The target is the protein component of ribonuclease P from Clostridiaceae, part of the enzyme that trims transfer RNA precursors. Its binding site is a partly hydrophobic patch of β-sheet, bordered by helices and loops rich in basic residues.

Target sequence: MKETLRLRDKKVFGRIYKKGSSLANKYLVLFFMKNDLDVNRVGFIASKKVGKSTVRNRARRLMKESFRKFEIQLEKGYDIVIIARKNIVDVSGNDVDKAMKHALKKSKLLK

Starting nanobody (VHH) sequence: DVQLQASGGGSVQAGGSLRLSCVASQNVSSFYPVGWYRQVPGSQRERVALIFDGNTYYAGSVEGRFTISRDNAKNSIYLQMNNLKPEDSAVYYCRAEDDGDYWGQGTQVTVSS

This is the structural model for those sequences.
């Protein structure tokens, strides 16, 4: 069951960066802000500085797979943007899970 | 660990300018969010300016008056504050989000009418 919608619009990302809160750790940056909906929306970003398109696709996939593990535990009503840092592609999915949990927990997005 | 040293605060009259500086103990990459926050006693810290991924973002209350910049050669982050108002009075903190979450010690800005 998917409760979370996808964010893909760059203008929405810019607004979240401007108005939202941020939290970074070793492998990712999380931006978040309350929305006026009863559902969460999430975007996953890997910039060109992460690498070539195949590397960027892997980075996004690592974050998506990790985020899905925590999705049911999330507070609702947030727009969330998760950005890969350069070194995310050098580590295991377990390391990404630890970073994801840390960011979500410290941001008080986990119940 | 990154250590941040903030300076440049002081007292000015309304309409005046100040430039805040924040020196980091090591290089701060353009990939890491860096910003300036301010806090009035009894309130939460609020972000006034952010640099992230080559772009700058400002709170609406300071847009057009404040400018955030960085000088990577000097490991420094700046906040140029123009046309200051009494409501800008606060302690200003720099923040760098590297492999951890690092804050400067704060520098007081006081704007008198």
């Amino acid at each position: 069951m998917k409760e979370t919608l996808r964010l893909r619009d760059k203008k929405v990302f810019g607004r979240i960066y401007k108005k939202g809160s941020s939290l970074a750790n070793k492998y990712l940056v999380l931006f978040f802000m309350k929305n006026d909906l009863d559902v969460n929306r999430v975007g996953f970003i890997a910039s060109k500085k992460v690498g070539k398109s195949t590397v960027r696709n892997r980075a996004r996939r690592l974050m998506k797979e990790s985020f899905r593990k925590f999705e049911i535990q999330l507070e609702k009503g947030y727009d969330i943007v998760i950005i890969a840092r350069k070194n995310i592609v050098d580590v295991s999915g377990n390391d990404v899970d630890k970073a994801m949990k840390h960011a979500l927990k410290k941001s008080k997005l986990l119940k | 660990d990154v250590q941040l040293q903030a300076s440049g605060g002081g007292s000015v009259q309304a309409g005046g300018s100040l430039r805040l500086s924040c020196v980091a103990s090591q290089n701060v990459s353009s990939f890491y969010p860096v910003g300036w926050y301010r806090q009035v006693p009894g309130s939460q810290r609020e972000r006034v300016a952010l640099i992230f991924d080559g772009n700058t973002y400002y709170a609406g209350s300071v847009e057009g008056r404040f400018t955030i910049s960085r000088d990577n050669a000097k490991n420094s982050i700046y906040l140029q504050m123009n046309n200051l108002k009494p409501e800008d009075s606060a302690v200003y903190y720099c923040r760098a989000e590297d492999d951890g979450d690092y804050w400067g010690q704060g520098t007081q800005v006081t704007v008198s009418s």

Residues are numbered sequentially along each chain, without an antibody scheme, and every replacement is in the binder. All structures and outcomes are computed, so experiments might show different effects.

## Step 1: Pro33

The replacement p.Pro33Ala, in CDR1, is predicted to weaken binding greatly. Proline rests against target Val29, whereas the alanine variant has no reliable pose. Losing the ring may cost both nonpolar contact and loop rigidity in this background.

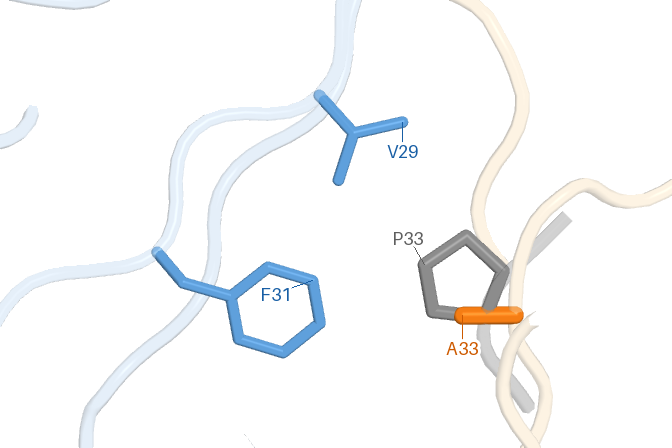
Overlay of p.Pro33Ala on the earlier pose near target Val29 and Phe31, with the old side chain gray, the new orange and target residues blue. The close-ups each come from a single predicted structure, whose polar contacts are dashed; the text goes by what most predictions agree on, which may be fewer bonds.

## Step 2: Leu50, Asp53 and Asp99

Together, p.Leu50Gly, p.Asp53Asn and p.Asp99Asn substantially underperform the starting design in silico. Leu50 in CDR2 lies against target Phe31, while Asp53 only grazes target Ser47, and Asp99 target Lys26 and Arg85. The variant cannot be placed with confidence. Lost hydrophobic packing and reduced negative charge are both plausible causes, but cannot be separated.

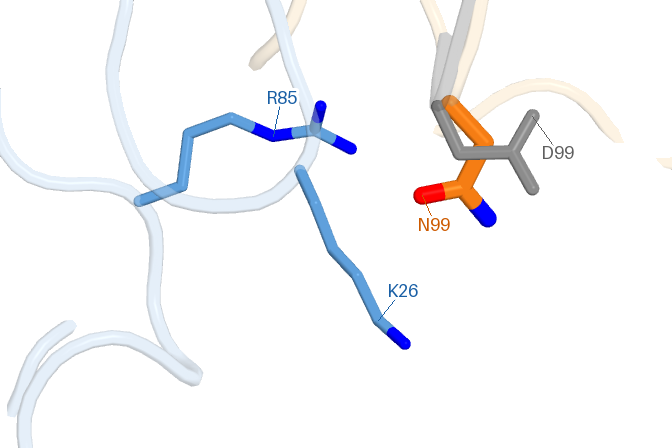
Overlay of p.Asp99Asn on the earlier pose, with target Lys26 and Arg85.

## Step 3: Tyr57

With p.Tyr57Val, predicted binding is much weaker. This CDR2 tyrosine lies against Tyr17 and Lys18 in a target helix, and no dependable pose emerges without it. The short, branched valine probably lacks the reach to cover that surface.

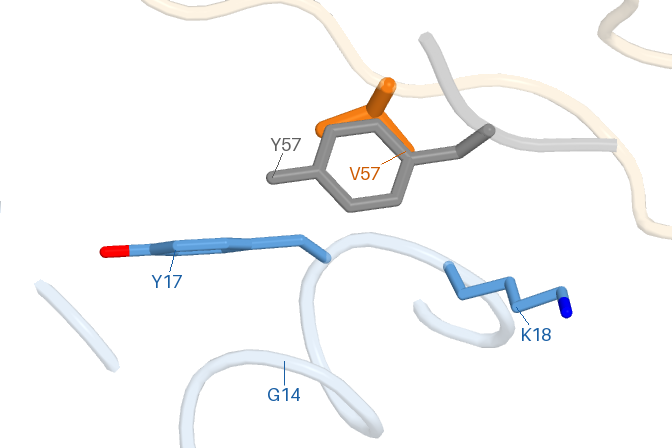
The replacement p.Tyr57Val beside target Gly14, Tyr17 and Lys18.

## Step 4: Arg95

In CDR3, p.Arg95His is computed to be highly unfavorable. Arginine donates a hydrogen bond to the backbone of target Ser22. Histidine may be too short to do so, although the variant's placement is uncertain.

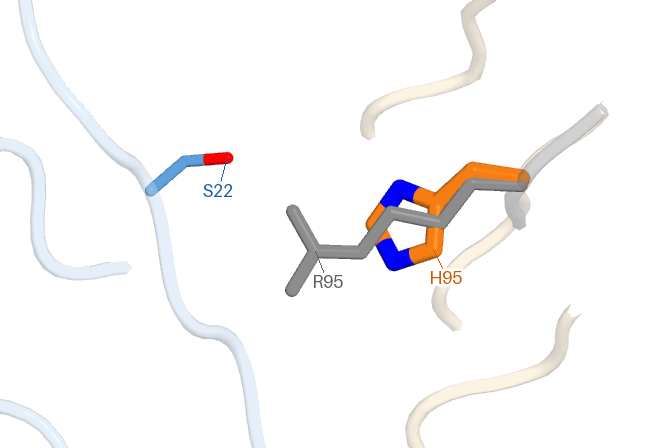
Overlay of p.Arg95His on the earlier pose, with target Ser22.

## Step 5: Arg95

The replacement p.Arg95Tyr also underperforms by a wide margin in silico, yielding no trustworthy pose. Tyrosine can donate a hydrogen bond, but its rigid ring may not reach the target's Ser22 backbone at the angle available to arginine.

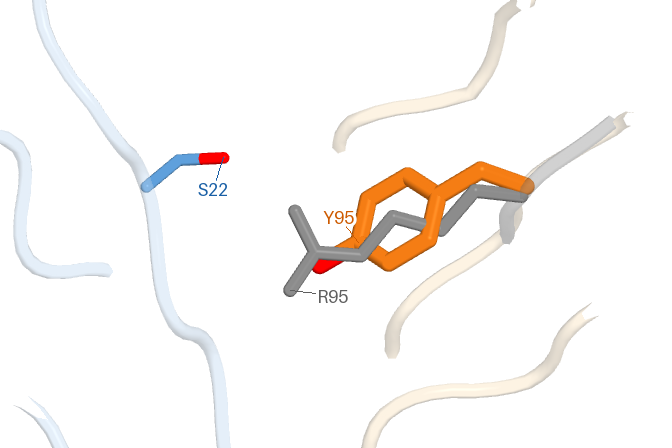
Overlay of p.Arg95Tyr on the earlier pose, with target Ser22.

## Step 6: Tyr32

Predicted binding is far weaker after p.Tyr32Lys. The CDR1 tyrosine both contacts and hydrogen-bonds to target Arg85, while the variant's position is unresolved. Lysine removes the aromatic face and would presumably bring two positive charges together.

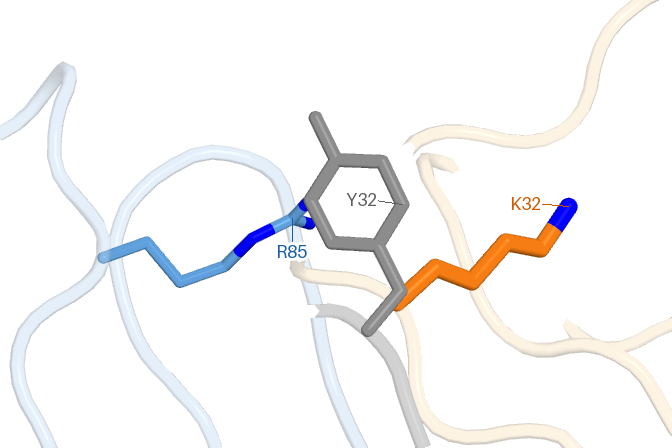
The replacement p.Tyr32Lys beside target Arg85.

## Step 7: Glu97

The CDR3 replacement p.Glu97Gln leaves predicted binding essentially unchanged. Glutamate touches target Ser22 and hydrogen-bonds to it and to the backbones of Leu23 and Ala24. Glutamine keeps only the Ser22 bond, suggesting that the charge and extra bonds bring little net benefit, perhaps because burying a carboxylate is costly. Glu97 is retained.

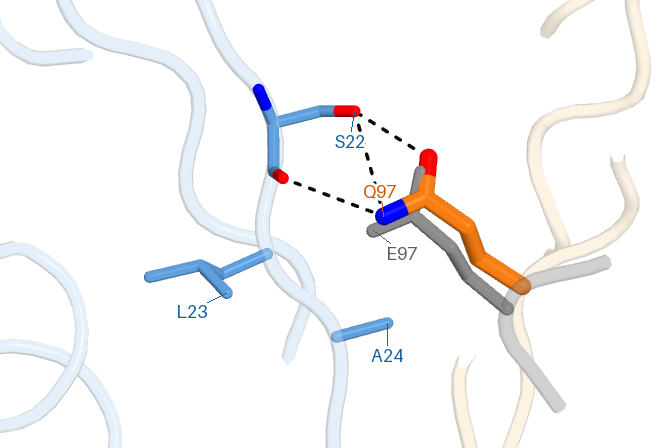
The replacement p.Glu97Gln beside target Ser22, Leu23 and Ala24.

## Step 8: Tyr57

The replacement p.Tyr57Phe is computed to be unfavorable. Phenylalanine keeps a ring that could meet target Tyr17 and Lys18, yet the pose is uncertain. The penalty is smaller than with valine, suggesting that both ring and hydroxyl contribute, though the contacts show no specific role for the hydroxyl.

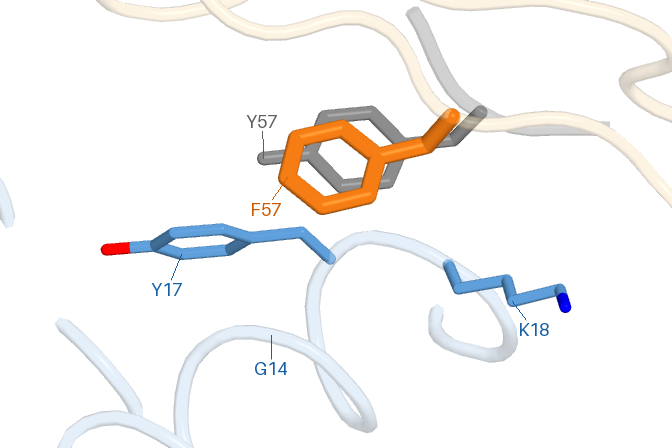
The replacement p.Tyr57Phe beside target Gly14, Tyr17 and Lys18.

## Step 9: Arg95

Reversing a charge with p.Arg95Asp is predicted to weaken binding sharply, and leaves no credible pose. Aspartate cannot donate arginine's hydrogen bond to the backbone of target Ser22. All three replacements here fit a need for a long, flexible donor, although arginine might also support the binder's own loop.

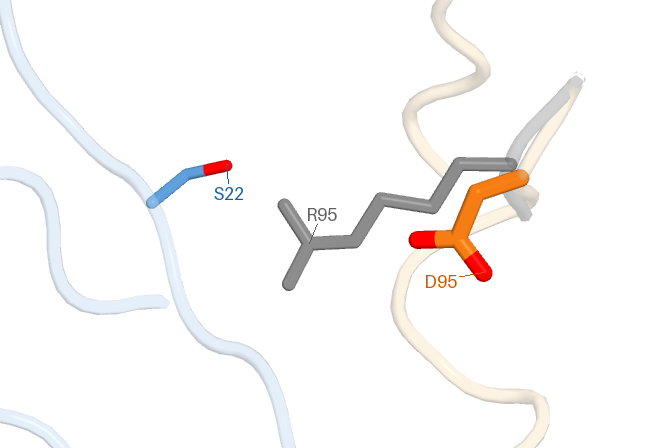
Overlay of p.Arg95Asp on the earlier pose, with target Ser22.

## Step 10: Asp98

The CDR3 variant p.Asp98Gly greatly outperforms the starting design in silico and becomes the running best. Aspartate forms a salt bridge and a backbone hydrogen bond with target Arg85, whereas glycine merely brushes target Ala24, Asn25, Lys26 and Arg85.

Binder Tyr32 now bonds to Arg85 through its backbone instead of its side chain and gains contact with target Val29, while binder Phe31 leaves target Lys49. Glycine may give CDR1 room to settle against the sheet, which could outweigh an exposed salt bridge.

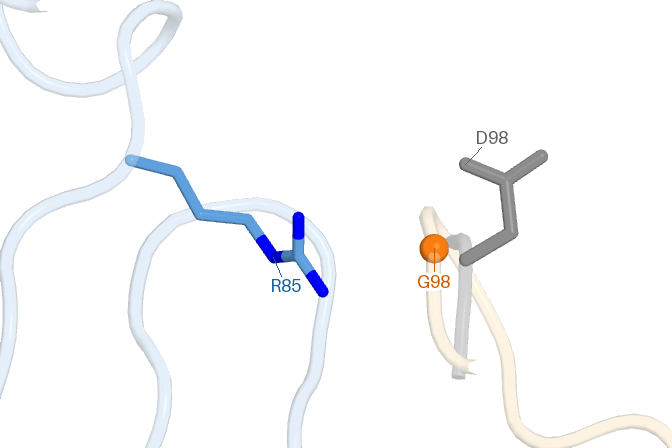
The replacement p.Asp98Gly beside target Arg85.

## Step 11: Gly54

Relative to the new running best, p.Gly54Asp is predicted to weaken binding. This CDR2 glycine has no persistent target contact, and aspartate adds a salt bridge to target Lys49. That gain does not explain the outcome.

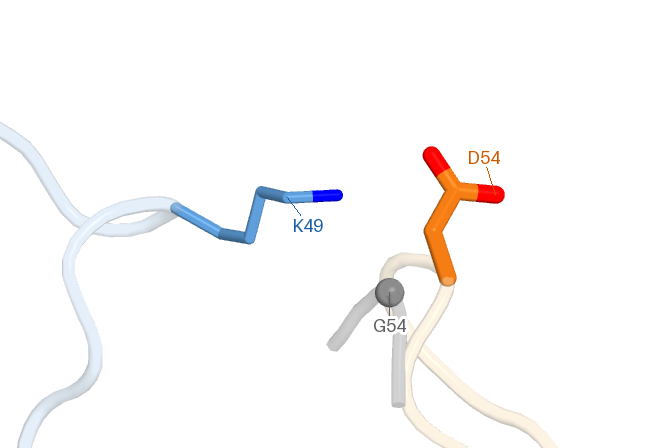
The replacement p.Gly54Asp near target Lys49, with the old binder overlaid on the new pose.

## Step 12: Pro33, Gly54 and Gly100

The combination of p.Pro33Ala, p.Gly54Asp and p.Gly100Asp is computed to be favorable, and joins Gly98 in the running best. The pose shifts. Where Pro33 meets target Val29 and Phe31, alanine only skims Ala24. Asp54 hydrogen-bonds through its backbone to target Lys49, and position 100 in CDR3 still makes no lasting contact.

Binder Tyr32 moves from target Val29 to Asn25 and Lys26. The binder's framework Arg47 trades a bond to the backbone of target Lys18 for one to Ser22, and binder Phe52 leaves target Tyr17. The added negative charge may suit this basic site, but no single replacement can be credited. Two were unfavorable alone in earlier steps, so their effects appear to depend on context.

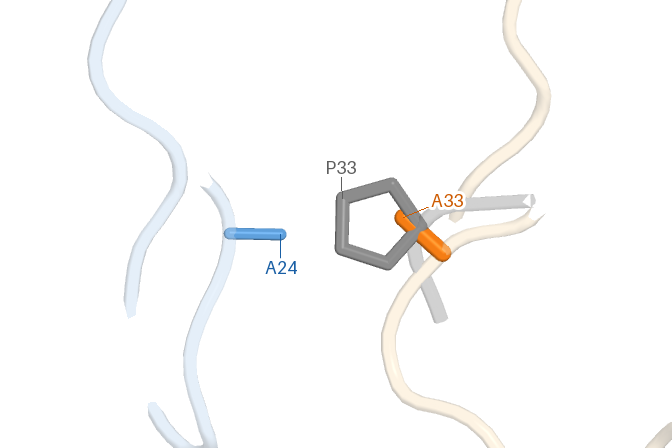
The replacement p.Pro33Ala near target Ala24, with the old binder overlaid on the new pose.

## Step 13: Leu50, Phe52 and Tyr57

With p.Leu50Glu, p.Phe52Val and p.Tyr57Leu, predicted binding is much weaker than for the running best. All three original residues touch target Phe31; Phe52 also covers target Val29 and Ile83, and Tyr57 target Tyr17 and Ile83. The variant has no reliable placement, plausibly because removing two rings and introducing a charge disrupts this hydrophobic cluster.

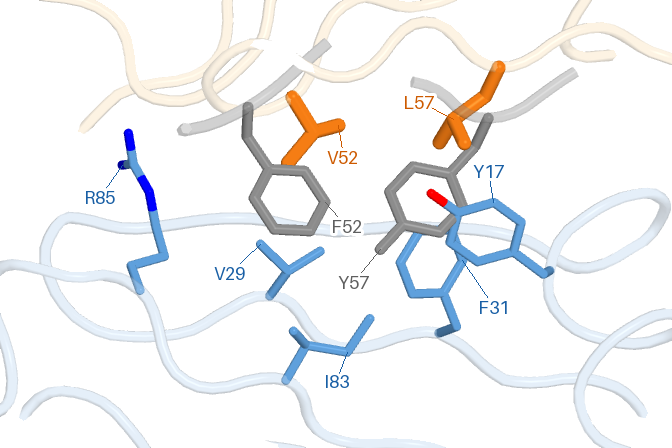
The replacements p.Phe52Val and p.Tyr57Leu among target Tyr17, Val29, Phe31, Ile83 and Arg85.

## Step 14: Tyr32, Asp53 and Glu97

The set p.Tyr32Trp, p.Asp53Ile and p.Glu97Asp underperforms heavily in silico. In the running best, Tyr32 lies against target Asn25, Lys26 and Arg85. Asp53 forms a salt bridge with target Arg85 and hydrogen bonds with Lys49 and Lys86, and Glu97 bonds to the backbone of target Ala24.

The variant adopts a different pose, with Trp32 on target Ala24, Val29 and Phe31, Ile53 on target Ile45 and Ile83, and Asp97 bonded to target Tyr17. These largely nonpolar contacts apparently do not compensate for the original polar network.

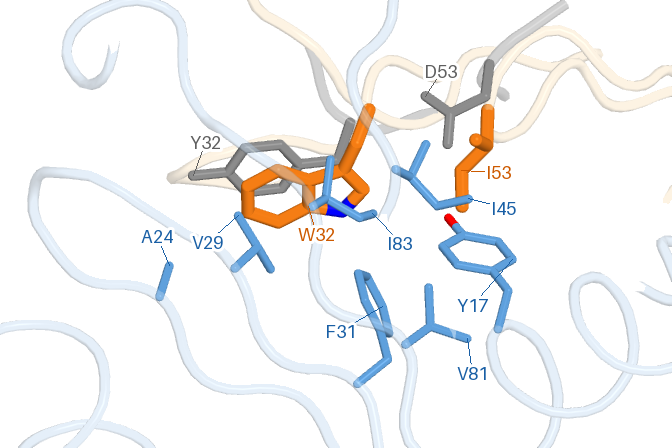
The replacements p.Tyr32Trp and p.Asp53Ile near target Ala24, Val29, Phe31, Ile45 and Ile83, with the old binder overlaid on the new pose.

## Step 15: Tyr32, Asp53 and Glu97

Combining p.Tyr32Leu, p.Asp53Gly and p.Glu97Ile is computed to be strongly unfavorable, and no convincing pose results. The ring and carboxylate that meet target Arg85 are gone, as is the acceptor for the target's Ala24 backbone. Any of these losses could contribute.

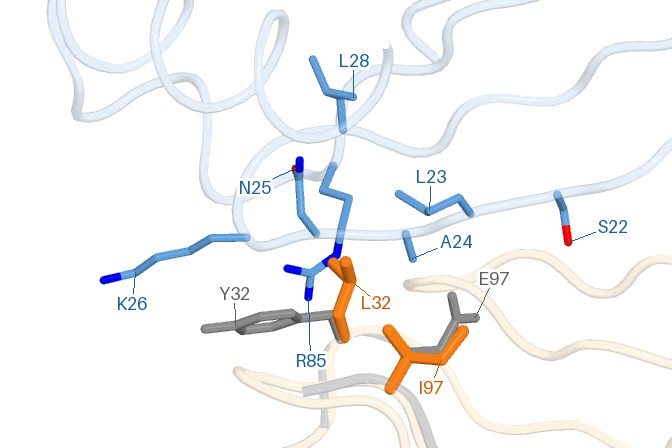
Overlay of p.Tyr32Leu and p.Glu97Ile on the earlier pose, with target residues including Ala24, Asn25, Lys26 and Arg85.

## Step 16: Phe31, Tyr32 and Glu97

The replacements p.Phe31Leu, p.Tyr32Arg and p.Glu97Arg are together predicted to weaken binding severely. The pose changes, and binder position 31 loses its marginal contact with target Arg85. Arg32 bonds to the backbone of target Asn35 but lies near target Arg15 and Arg41, while Arg97 meets target Asp36 and Leu37 instead of Ala24. Repulsion from the basic surface is a plausible cause.

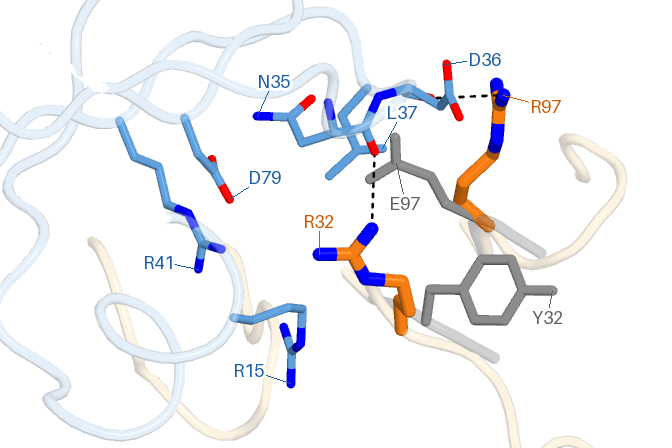
The replacements p.Tyr32Arg and p.Glu97Arg near target Arg15, Asn35, Asp36, Leu37 and Arg41, with the old binder overlaid on the new pose.

## What the predictions favor

The best design overall comes from step 12 and carries p.Pro33Ala, p.Gly54Asp, p.Asp98Gly and p.Gly100Asp. It far outperforms the start in silico, with a confidently modelled interface.

Final sequence: DVQLQASGGGSVQAGGSLRLSCVASQNVSSFYAVGWYRQVPGSQRERVALIFDDNTYYAGSVEGRFTISRDNAKNSIYLQMNNLKPEDSAVYYCRAEGDDDYWGQGTQVTVSS

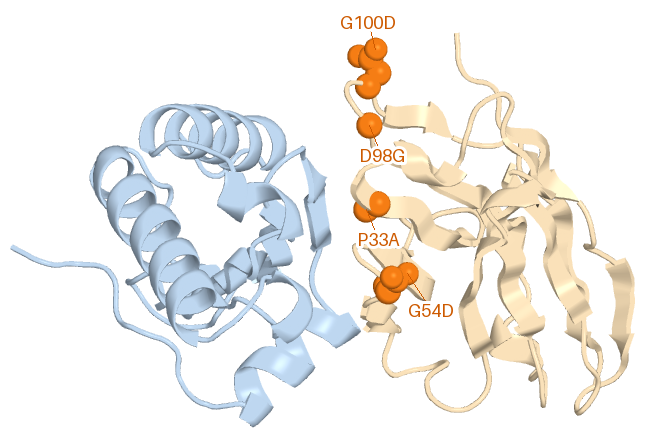
The final complex, with the target pale blue, the binder pale orange and side chains that differ from the start as orange spheres.

The predictions favor a hydrophobic CDR2 core, with Leu50 and aromatic Phe52 and Tyr57 covering target Tyr17, Val29, Phe31 and Ile83. Around it, aromatic Tyr32 and acidic Asp53 engage target Arg85, and polar Glu97 meets the target's Ala24 backbone, with glutamine tolerated at that position in the starting design. Binder Arg47 bonds to target Tyr17, Gly20 and Ser22, and binder Glu63 pairs with target Lys18, though neither framework residue is varied.

Glycine is preferred to aspartate at binder position 98, and Ala33, Asp54 and Asp100 are supported only as a set. The predictions argue against shrinking the hydrophobic core, replacing Arg95 despite its absence from the final contacts, or adding positive charge opposite the target's basic rim.